Designing an antibody against a bacterial plasmid stabilization protein

The surface covered by the antibody consisted of two helices of a bacterial plasmid stabilization protein and the short loop joining them. It offered a patch of hydrophobic side chains, bordered by aspartates and other polar residues. The binder was an Fv, the paired variable domains of a heavy and a light chain.

Target sequence: MKFIIRSTARQDILNQFIYLIDQGVPNVASRFVDAVDETISRLTKQPNIGMPKKLKNPRLQGIRKWPVKGFEVVWIYYLVTKDALRVIRVLHGKRDINRILDSERD

Starting antibody: VH: DVQLVESGGGLVQPGGSRKLSCAASGFSFSNYGMHWVRQAPEKGLEWVAYINRKGDKKYYADTVKGRFTISRDNPKNTLFLQMTSLRSEDTAMYYCARLEIDPEVLQLPMDVWGAGTTVTVSS VL: DIQLTQSPASLAVSLGQRVTISCRASESLTLRNGAGLQWYQQKPGQPPKLLIYAASILQSGVPARFSGSGSGTDFSLNIHPVEEDDIAMYFCQQLWYIEATFGGGTKLEIK

Co-folded model of the target and the binder:
Amino acid sequence: MKFIIRSTARQDILNQFIYLIDQGVPNVASRFVDAVDETISRLTKQPNIGMPKKLKNPRLQGIRKWPVKGFEVVWIYYLVTKDALRVIRVLHGKRDINRILDSERD
Amino acid sequence: DVQLVESGGGLVQPGGSRKLSCAASGFSFSNYGMHWVRQAPEKGLEWVAYINRKGDKKYYADTVKGRFTISRDNPKNTLFLQMTSLRSEDTAMYYCARLEIDPEVLQLPMDVWGAGTTVTVSS
Amino acid sequence: DIQLTQSPASLAVSLGQRVTISCRASESLTLRNGAGLQWYQQKPGQPPKLLIYAASILQSGVPARFSGSGSGTDFSLNIHPVEEDDIAMYFCQQLWYIEATFGGGTKLEIK
Repeated sequence: MKFIIRSTARQDILNQFIYLIDQGVPNVASRFVDAVDETISRLTKQPNIGMPKKLKNPRLQGIRKWPVKGFEVVWIYYLVTKDALRVIRVLHGKRDINRILDSERD
Repeated sequence: DVQLVESGGGLVQPGGSRKLSCAASGFSFSNYGMHWVRQAPEKGLEWVAYINRKGDKKYYADTVKGRFTISRDNPKNTLFLQMTSLRSEDTAMYYCARLEIDPEVLQLPMDVWGAGTTVTVSS
Repeated sequence: DIQLTQSPASLAVSLGQRVTISCRASESLTLRNGAGLQWYQQKPGQPPKLLIYAASILQSGVPARFSGSGSGTDFSLNIHPVEEDDIAMYFCQQLWYIEATFGGGTKLEIK
């Protein structure tokens, strides 16, 4: 199936990349981007392996989460539609995930 | 105009100290990590030090570790290199350079360099 | 720690000819989003100027007669046609680690 990365998820990926550069580990930053791409590729082939996440936000009913391979503190939050895998956010697990996603708009 | 201007070079005796400055203008200095790179006369380029945006991560070449300290003053848009225990092999042109991050390809060149300031360590 | 070996150390060519400068890395620099290798030009009495980043992406304002290629450990800078303005030193650089390294440089002269 095809995938769509929302602009907010693209910004999440960029912010994590910039954070890793700023920690002085550009090699790790590059591996993180590769790992996100590989994990999304896997999810397009097996979209139901992600864990369902219960939220109050009705716009995100059916959202699933799956960890980034090799960066398991970072999670991909995604919806599966008829035609595509939609990457909604890419968030560090220490953040207040429910608050972030319950306030999410399309 | 994006610009970096180094200052503080000059003649110094072995074992001496010197503090270099790099004044930034034309961009949001606090959003960029910064490098020092040096070039001995008629030699190649040698990386010296890096400091991240906040100034809480610092990295040094083995050749200067323990003798040089990189720092920044973000409100004043200024990067510093404090040099101590100077040796003749520290004689070089010292450049500051900005670390850019291309957000579309996620790559990081040193895209802007200053004109350099010369440090000469002579007995 | 990544070592970069440039060749040749110097060369002289006629105006209009093609120049190829090699950079070999001691470790692979290849990424999904390109390679962590840059090229810089340094004219006499001037600071280095970025020419190419990610092995092949031309910096804004750099003439199209400059190009970069390569992957893994083997990279090249090409200049065609060579113009008098191209008299300079050329350096490759990796920033795979924040502890950057530079190649030894290549001096280009016009016959």

All structures were computed, and every effect on binding was judged from a model of the interface rather than measured. Antibody residues carry the prefix H: or L: and are numbered sequentially along each chain, while target residues have no prefix.

In the starting model, CDR-H3 laid H:Ile101, H:Pro103, H:Leu106 and H:Leu108 over the patch formed by Leu14, Phe17, Ile18, Ile21, Pro26 and Val33. CDR-H2 met Asp22, Gln23 and Gly24, and the light chain ran from the connecting loop along the second helix to Asp37. Each step mutated the best design so far, called the template, and was compared with it.

The first step changed L:tyrosine 97 to isoleucine, and predicted binding was weaker. The tyrosine, in CDR-L3, had rested against Asn27, whereas isoleucine only grazed Asn27 and Pro26. A short, wholly nonpolar side chain may have been a poor neighbor for the asparagine amide. The starting design remained the template.

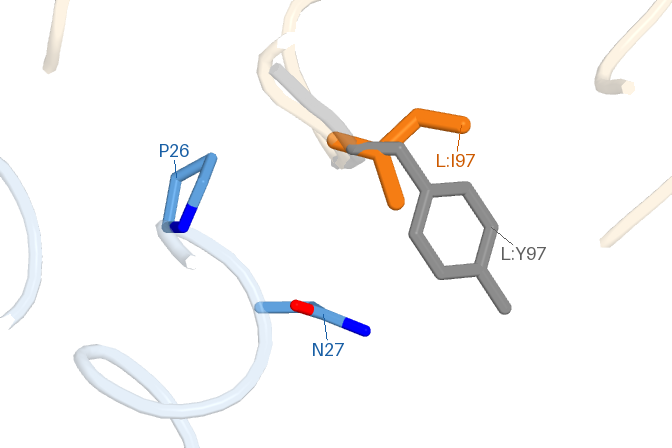
L:tyrosine 97 to isoleucine beside Pro26 and Asn27, with the old side chain in gray, the new one in orange and target residues in blue. Throughout, dashed lines are the polar contacts of just the one model drawn; the description keeps to bonds found in a majority of the models.

The second step combined H:lysine 54 to glutamine with L:leucine 95 to tyrosine. The modelled interaction got weaker, and both were discarded. H:Lys54 had brushed Asp22, a contact that glutamine did not maintain, while either residue at L:95 scarcely reached Pro26. Removing a positive charge near the aspartate may have mattered, but such faint contacts could not settle the cause.

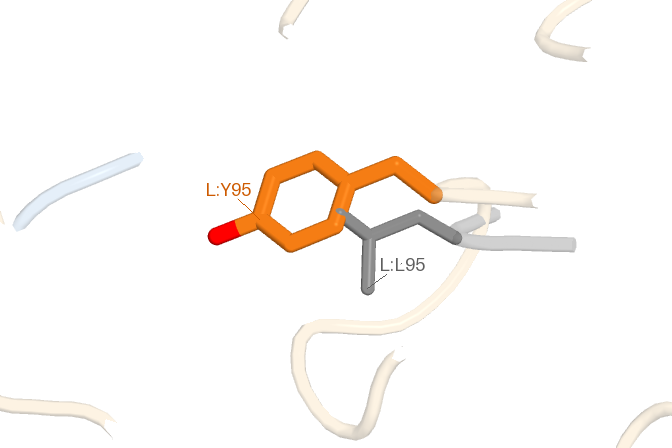
L:leucine 95 to tyrosine, with no target residue near enough to be drawn.

The third step paired H:arginine 53 to tyrosine with H:leucine 108 to isoleucine, and the calculation strongly disfavored the result. H:Arg53 had held Asp22 through a salt bridge, a hydrogen bond from its own backbone and close packing. H:Leu108 had covered Phe17, Ile21 and Pro26. The variant could not be placed reliably on the target and was dropped. Tyrosine cannot supply a salt bridge, which made that mutation the likelier cause.

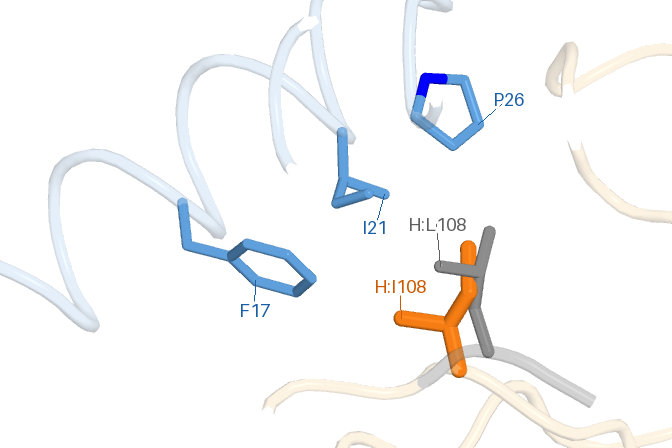
H:leucine 108 to isoleucine among Phe17, Ile21 and Pro26.

In the fourth step, L:tryptophan 96 to lysine left predicted binding about the same. Lysine gave up the ring's packing against Asn27 and Ser30 but preserved the backbone-to-backbone hydrogen bond with Asn27, which needs no particular side chain. Elsewhere, gains such as L:Arg32 reaching Ser30 and Val33 may have offset losses such as H:Ile101 leaving Phe17. The template was unchanged.

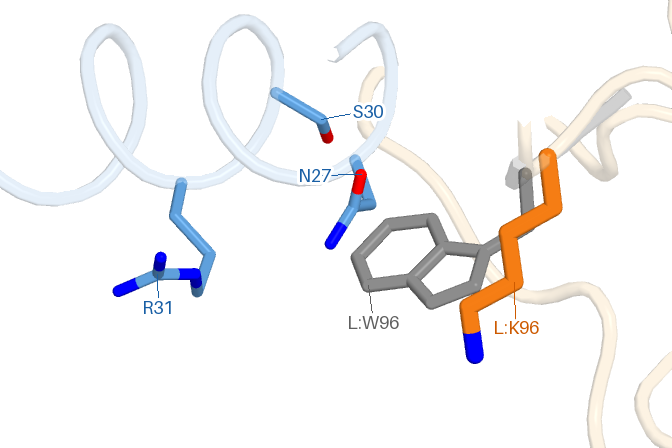
L:tryptophan 96 to lysine near Asn27, Ser30 and Arg31.

The fifth step made H:leucine 108 to isoleucine together with L:leucine 31 to phenylalanine. The modelled interaction got stronger, and this design became the template. H:Ile108 retained Ile21 and Pro26 but not Phe17, and L:Phe31 touched Ser30 more lightly than leucine had. The new contacts lay elsewhere: L:Arg32 formed a salt bridge with Asp37, and H:Tyr59 packed against Gln23. Neither mutation could be credited alone, although the tolerance of isoleucine here pointed further to the loss of H:Arg53 as the problem in the third step.

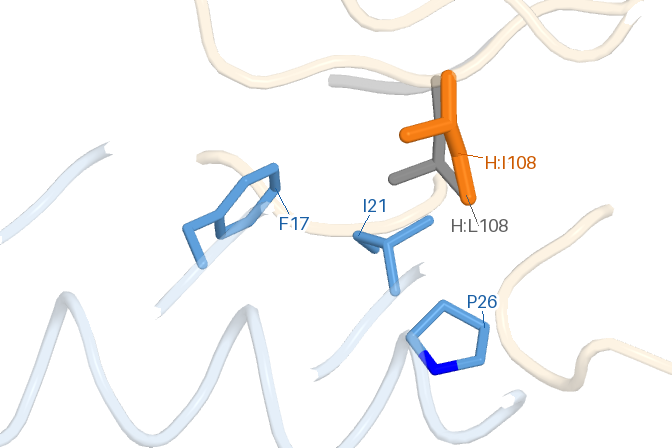
H:leucine 108 to isoleucine, shown with Phe17, Ile21 and Pro26.

The sixth step, H:tyrosine 50 to proline, was predicted to weaken binding greatly and was rejected. In the template, this CDR-H2 tyrosine made a hydrogen bond to the backbone of Asp22. With proline, the model found no dependable binding position. Proline lacks the hydroxyl, and its ring may also have distorted the strand leading into the loop.

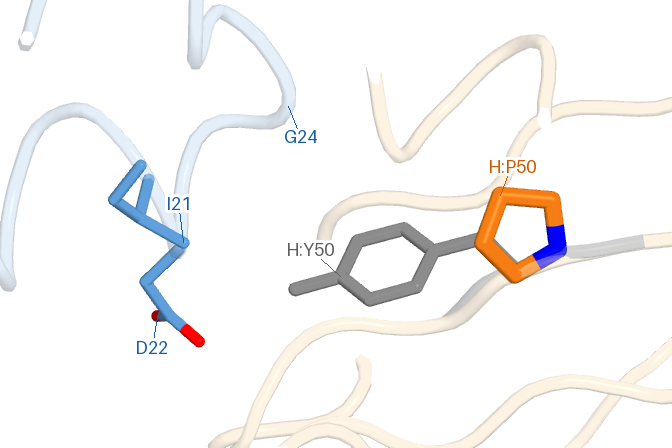
H:tyrosine 50 to proline near Ile21, Asp22 and Gly24, with the variant overlaid on the earlier design's pose.

The seventh step joined H:lysine 57 to tyrosine with L:tyrosine 97 to arginine. Predicted binding was weaker, so neither was kept. H:Tyr57 packed against Gln23 as lysine had and added a hydrogen bond to it, but H:Tyr59 lost its packing on that same residue. L:Arg97 only skimmed Pro26 and Asn27. The extra hydrogen bond was apparently not enough to offset the other changes.

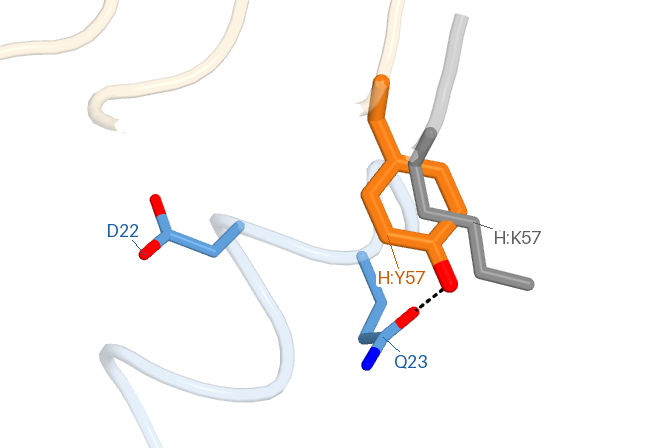
H:lysine 57 to tyrosine beside Asp22 and Gln23.

In the eighth step, L:isoleucine 98 to glutamine was disfavored by the calculation and set aside. Isoleucine had fitted against Gly24 and Pro26, which glutamine hardly reached. Neighboring contacts shifted too, with H:Ile108 and L:Trp96 moving onto Phe17 and H:Ile108 leaving Pro26. The largely nonpolar turn between the helices probably suited a branched hydrocarbon better than an amide.

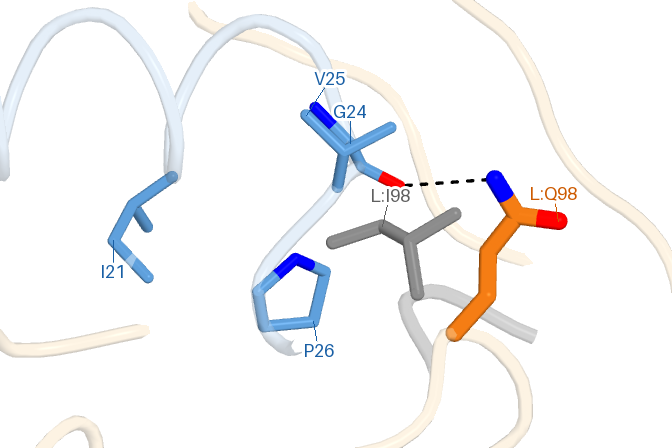
L:isoleucine 98 to glutamine near Ile21, Gly24, Val25 and Pro26.

The ninth step changed H:asparagine 52 to histidine, and the modelled interaction got much weaker. The template's asparagine lay against Asp22 and hydrogen-bonded to it, whereas the variant had no trustworthy pose. Histidine can also form hydrogen bonds, so its larger, rigid ring was a plausible obstacle. Asparagine was retained.

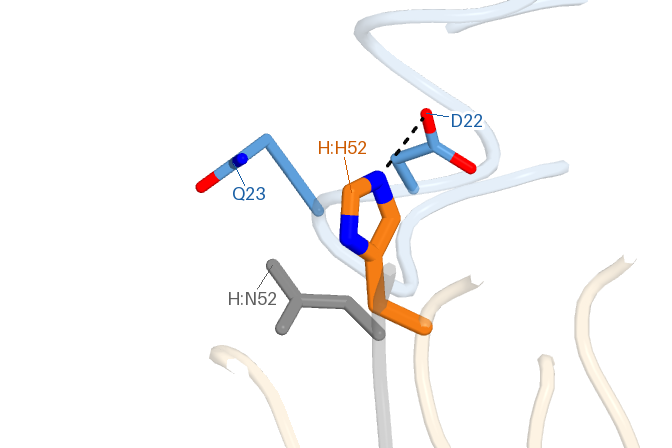
H:asparagine 52 to histidine next to Asp22 and Gln23.

The tenth step tried H:asparagine 52 to glutamine with L:leucine 95 to arginine. Predicted binding was far weaker, and the template stood. No convincing complex emerged. Glutamine carries asparagine's amide one carbon farther out, perhaps too far for the fit against Asp22. However, replacing the leucine at the fringe of Pro26 with a charged residue could also have contributed.

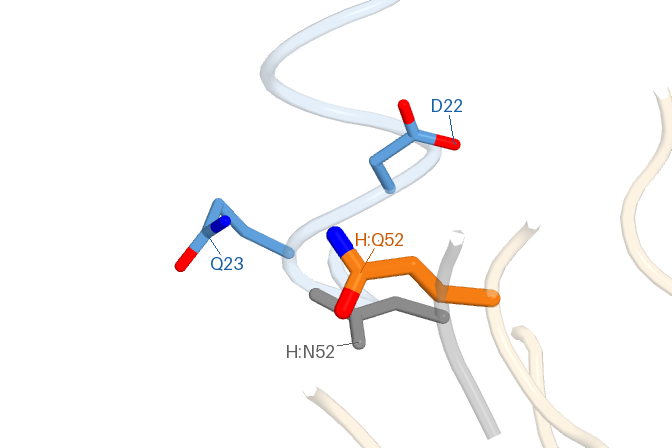
H:asparagine 52 to glutamine next to Asp22 and Gln23.

The eleventh step combined H:asparagine 52 to tyrosine with H:leucine 99 to lysine, a pair heavily disfavored and not carried forward. The model again could not settle on a pose. H:Leu99 had lain just within reach of Ile21, where a charge may have been unwelcome. All three replacements at H:52 were larger than asparagine, suggesting little spare room beside Asp22, though only histidine had been tested alone.

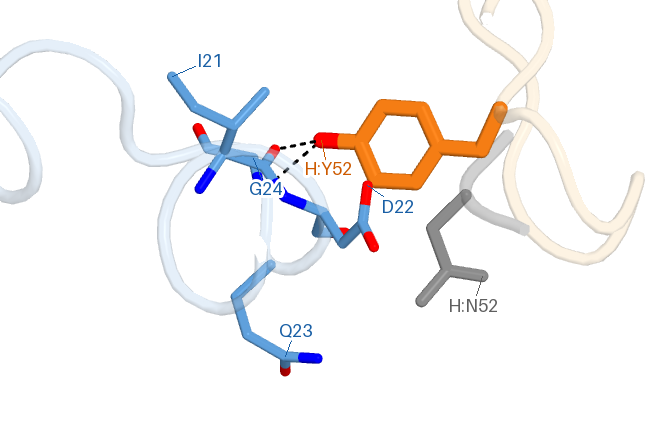
H:asparagine 52 to tyrosine near Ile21, Asp22, Gln23 and Gly24.

The twelfth step applied L:tryptophan 96 to lysine to the current template. It was predicted to strengthen binding and was adopted. As before, the backbone hydrogen bond to Asn27 survived while the side-chain packing disappeared. This time H:Leu99 closed on Ile21, and L:Phe31 reached Asp34. Since the same mutation had been neutral in the starting design, its benefit seemed to depend on the mutations from the fifth step, perhaps because removing one bulky ring let L:Phe31 settle.

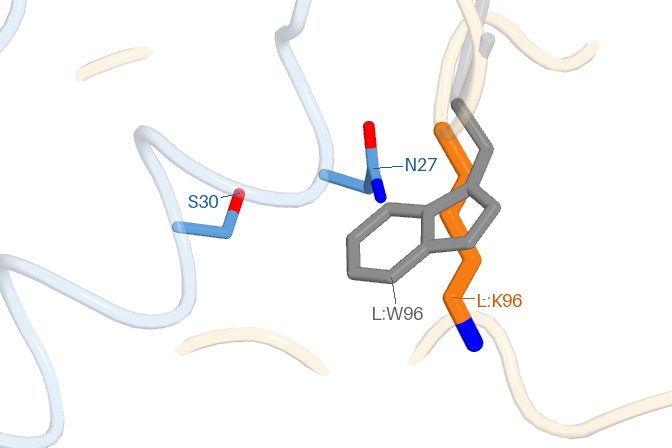
L:tryptophan 96 to lysine beside Asn27 and Ser30.

The thirteenth step introduced H:tyrosine 32 to histidine and H:proline 109 to arginine. The calculation favored the pair, and both entered the template. Neither position made lasting contact with the target before or after. Instead, L:Phe31 shifted from Val33 and Asp34 to Phe17 and Pro26, L:Arg32 also reached Phe17, and H:Leu99 withdrew from Ile21. An indirect effect through loop shape was plausible, but the contacts did not reveal which mutation was responsible.

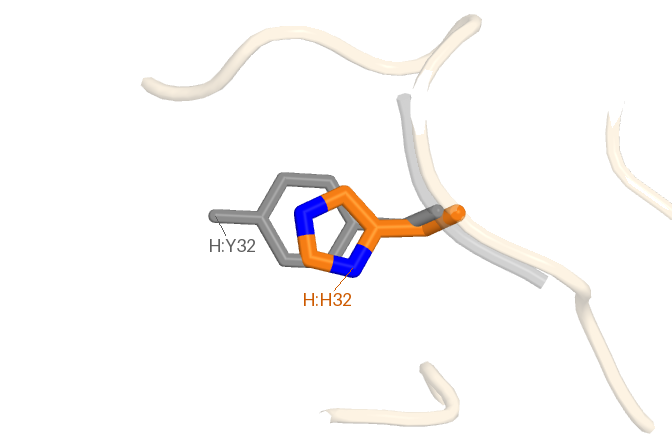
H:tyrosine 32 to histidine, with no target residue close enough to appear.

The fourteenth step coupled H:lysine 57 to tyrosine with H:isoleucine 108 to glutamine. The modelled interaction became far weaker, and both were rejected. The template had packed these positions against Gln23 and against Ile21 and Pro26, respectively, but the variant's placement was uncertain. Because H:Tyr57 had allowed a defined complex in the seventh step, the polar glutamine on the hydrophobic patch was the likelier cause.

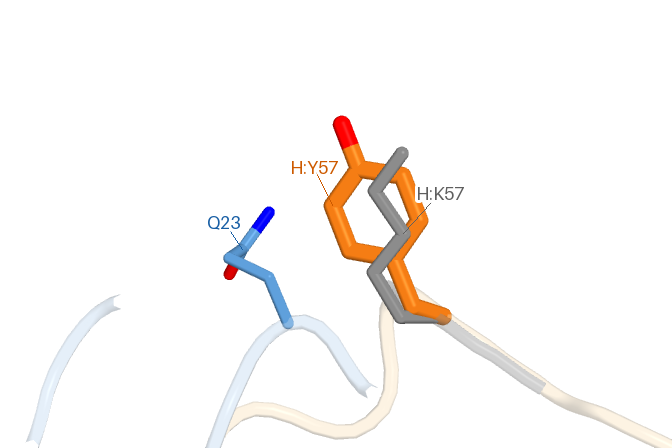
H:lysine 57 to tyrosine near Gln23, with the variant overlaid on the earlier design's pose.

In the fifteenth step, L:tyrosine 97 to lysine made no clear difference to predicted binding, and tyrosine stayed. Lysine lost the packing against Asn27 and only brushed Pro26. That packing was therefore dispensable in this template, and its loss might not fully explain the earlier result with isoleucine.

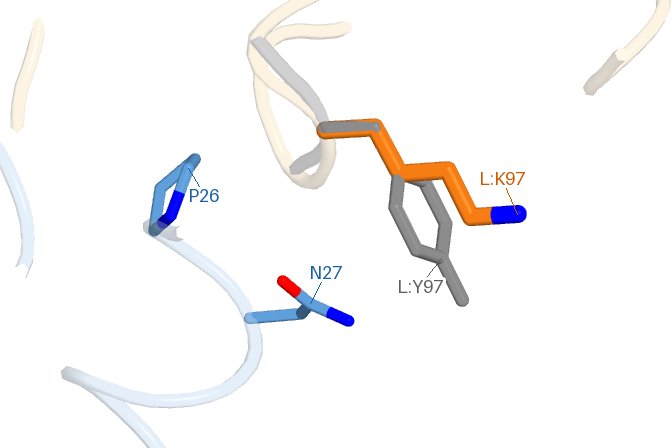
L:tyrosine 97 to lysine beside Pro26 and Asn27.

The sixteenth step, H:isoleucine 108 to phenylalanine, was predicted to weaken binding and was not kept. The ring still met Ile21 and Pro26, but H:Ile101 lost Phe17, and L:Arg32 rearranged its hydrogen bonds with Ser30 and lost its salt bridge to Asp37. The added bulk may have pushed other parts of the interface out of place.

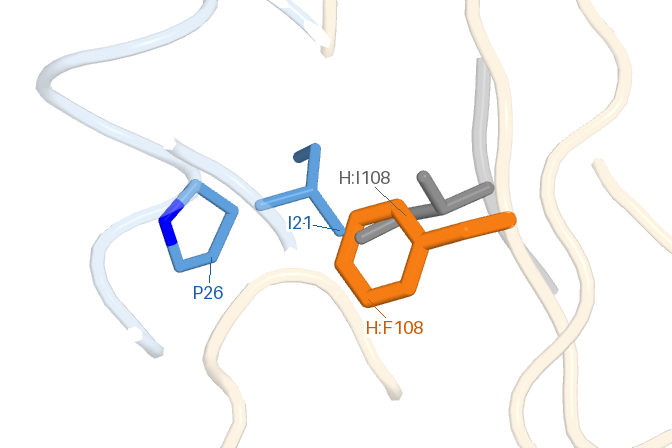
H:isoleucine 108 to phenylalanine against Ile21 and Pro26.

The seventeenth step combined H:tyrosine 59 to phenylalanine with H:isoleucine 101 to glutamate. Predicted binding was much weaker, leaving the template in place. Without the hydroxyl, H:Phe59 lost the hydrogen bond to the Gln23 backbone and lay against Asp22 and Gly24. H:Glu101 kept Ile18 but abandoned Phe17 and Ile21, instead touching Leu14 and hydrogen-bonding to Gln11. Either the missing hydroxyl or a charge on the hydrophobic patch could have been costly.

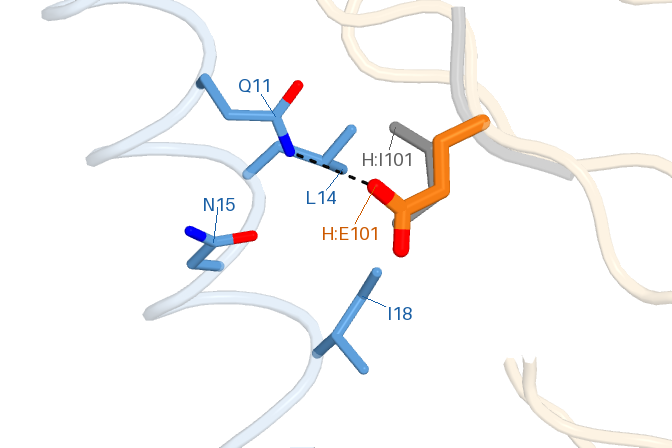
H:isoleucine 101 to glutamate near Gln11, Leu14, Asn15 and Ile18, with the old binder overlaid on the new pose.

The best design overall was the template from the thirteenth step, whose predicted binding was far stronger than that of the starting antibody. It carried H:His32, H:Ile108, H:Arg109, L:Phe31 and L:Lys96, and its interface was modelled with confidence.

Final antibody: VH: DVQLVESGGGLVQPGGSRKLSCAASGFSFSNHGMHWVRQAPEKGLEWVAYINRKGDKKYYADTVKGRFTISRDNPKNTLFLQMTSLRSEDTAMYYCARLEIDPEVLQIRMDVWGAGTTVTVSS VL: DIQLTQSPASLAVSLGQRVTISCRASESLTFRNGAGLQWYQQKPGQPPKLLIYAASILQSGVPARFSGSGSGTDFSLNIHPVEEDDIAMYFCQQLKYIEATFGGGTKLEIK

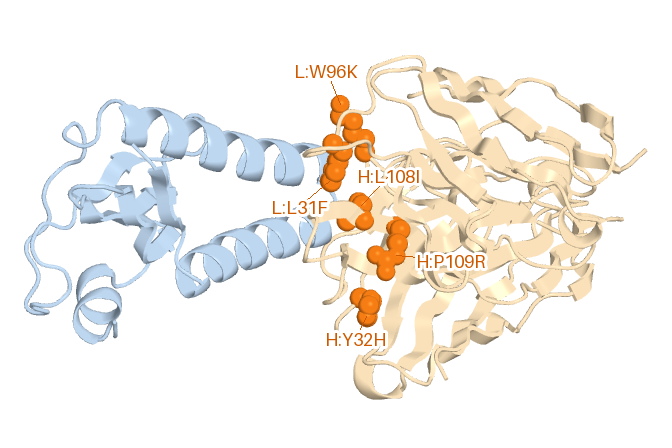
The final complex, with the target in pale blue, the binder in pale orange and the side chains that differ from the start as orange spheres.

On this target, the predictions favored a nonpolar center held between polar anchors. H:Ile101, H:Pro103, H:Leu106 and H:Ile108 covered the hydrophobic patch, helped by L:Phe31, while L:Ile98 fitted the turn at Gly24 and Pro26. At one edge, Asp22 was enclosed by the hydroxyl of H:Tyr50, the compact H:Asn52 and the positive H:Arg53, with H:Lys57 and H:Tyr59 holding Gln23. At the other, L:Arg32 paired with Asp34 and Asp37. L:96 needed only its backbone to engage Asn27, and L:97 accepted tyrosine or lysine.

The calculations argued against proline at H:50, larger residues at H:52, an aromatic ring at H:108 and glutamine at L:98. With less certainty, because the mutations came in pairs, they also disfavored removing the charge at H:53 or the hydroxyl at H:59, and placing polar or charged side chains at H:101 and H:108.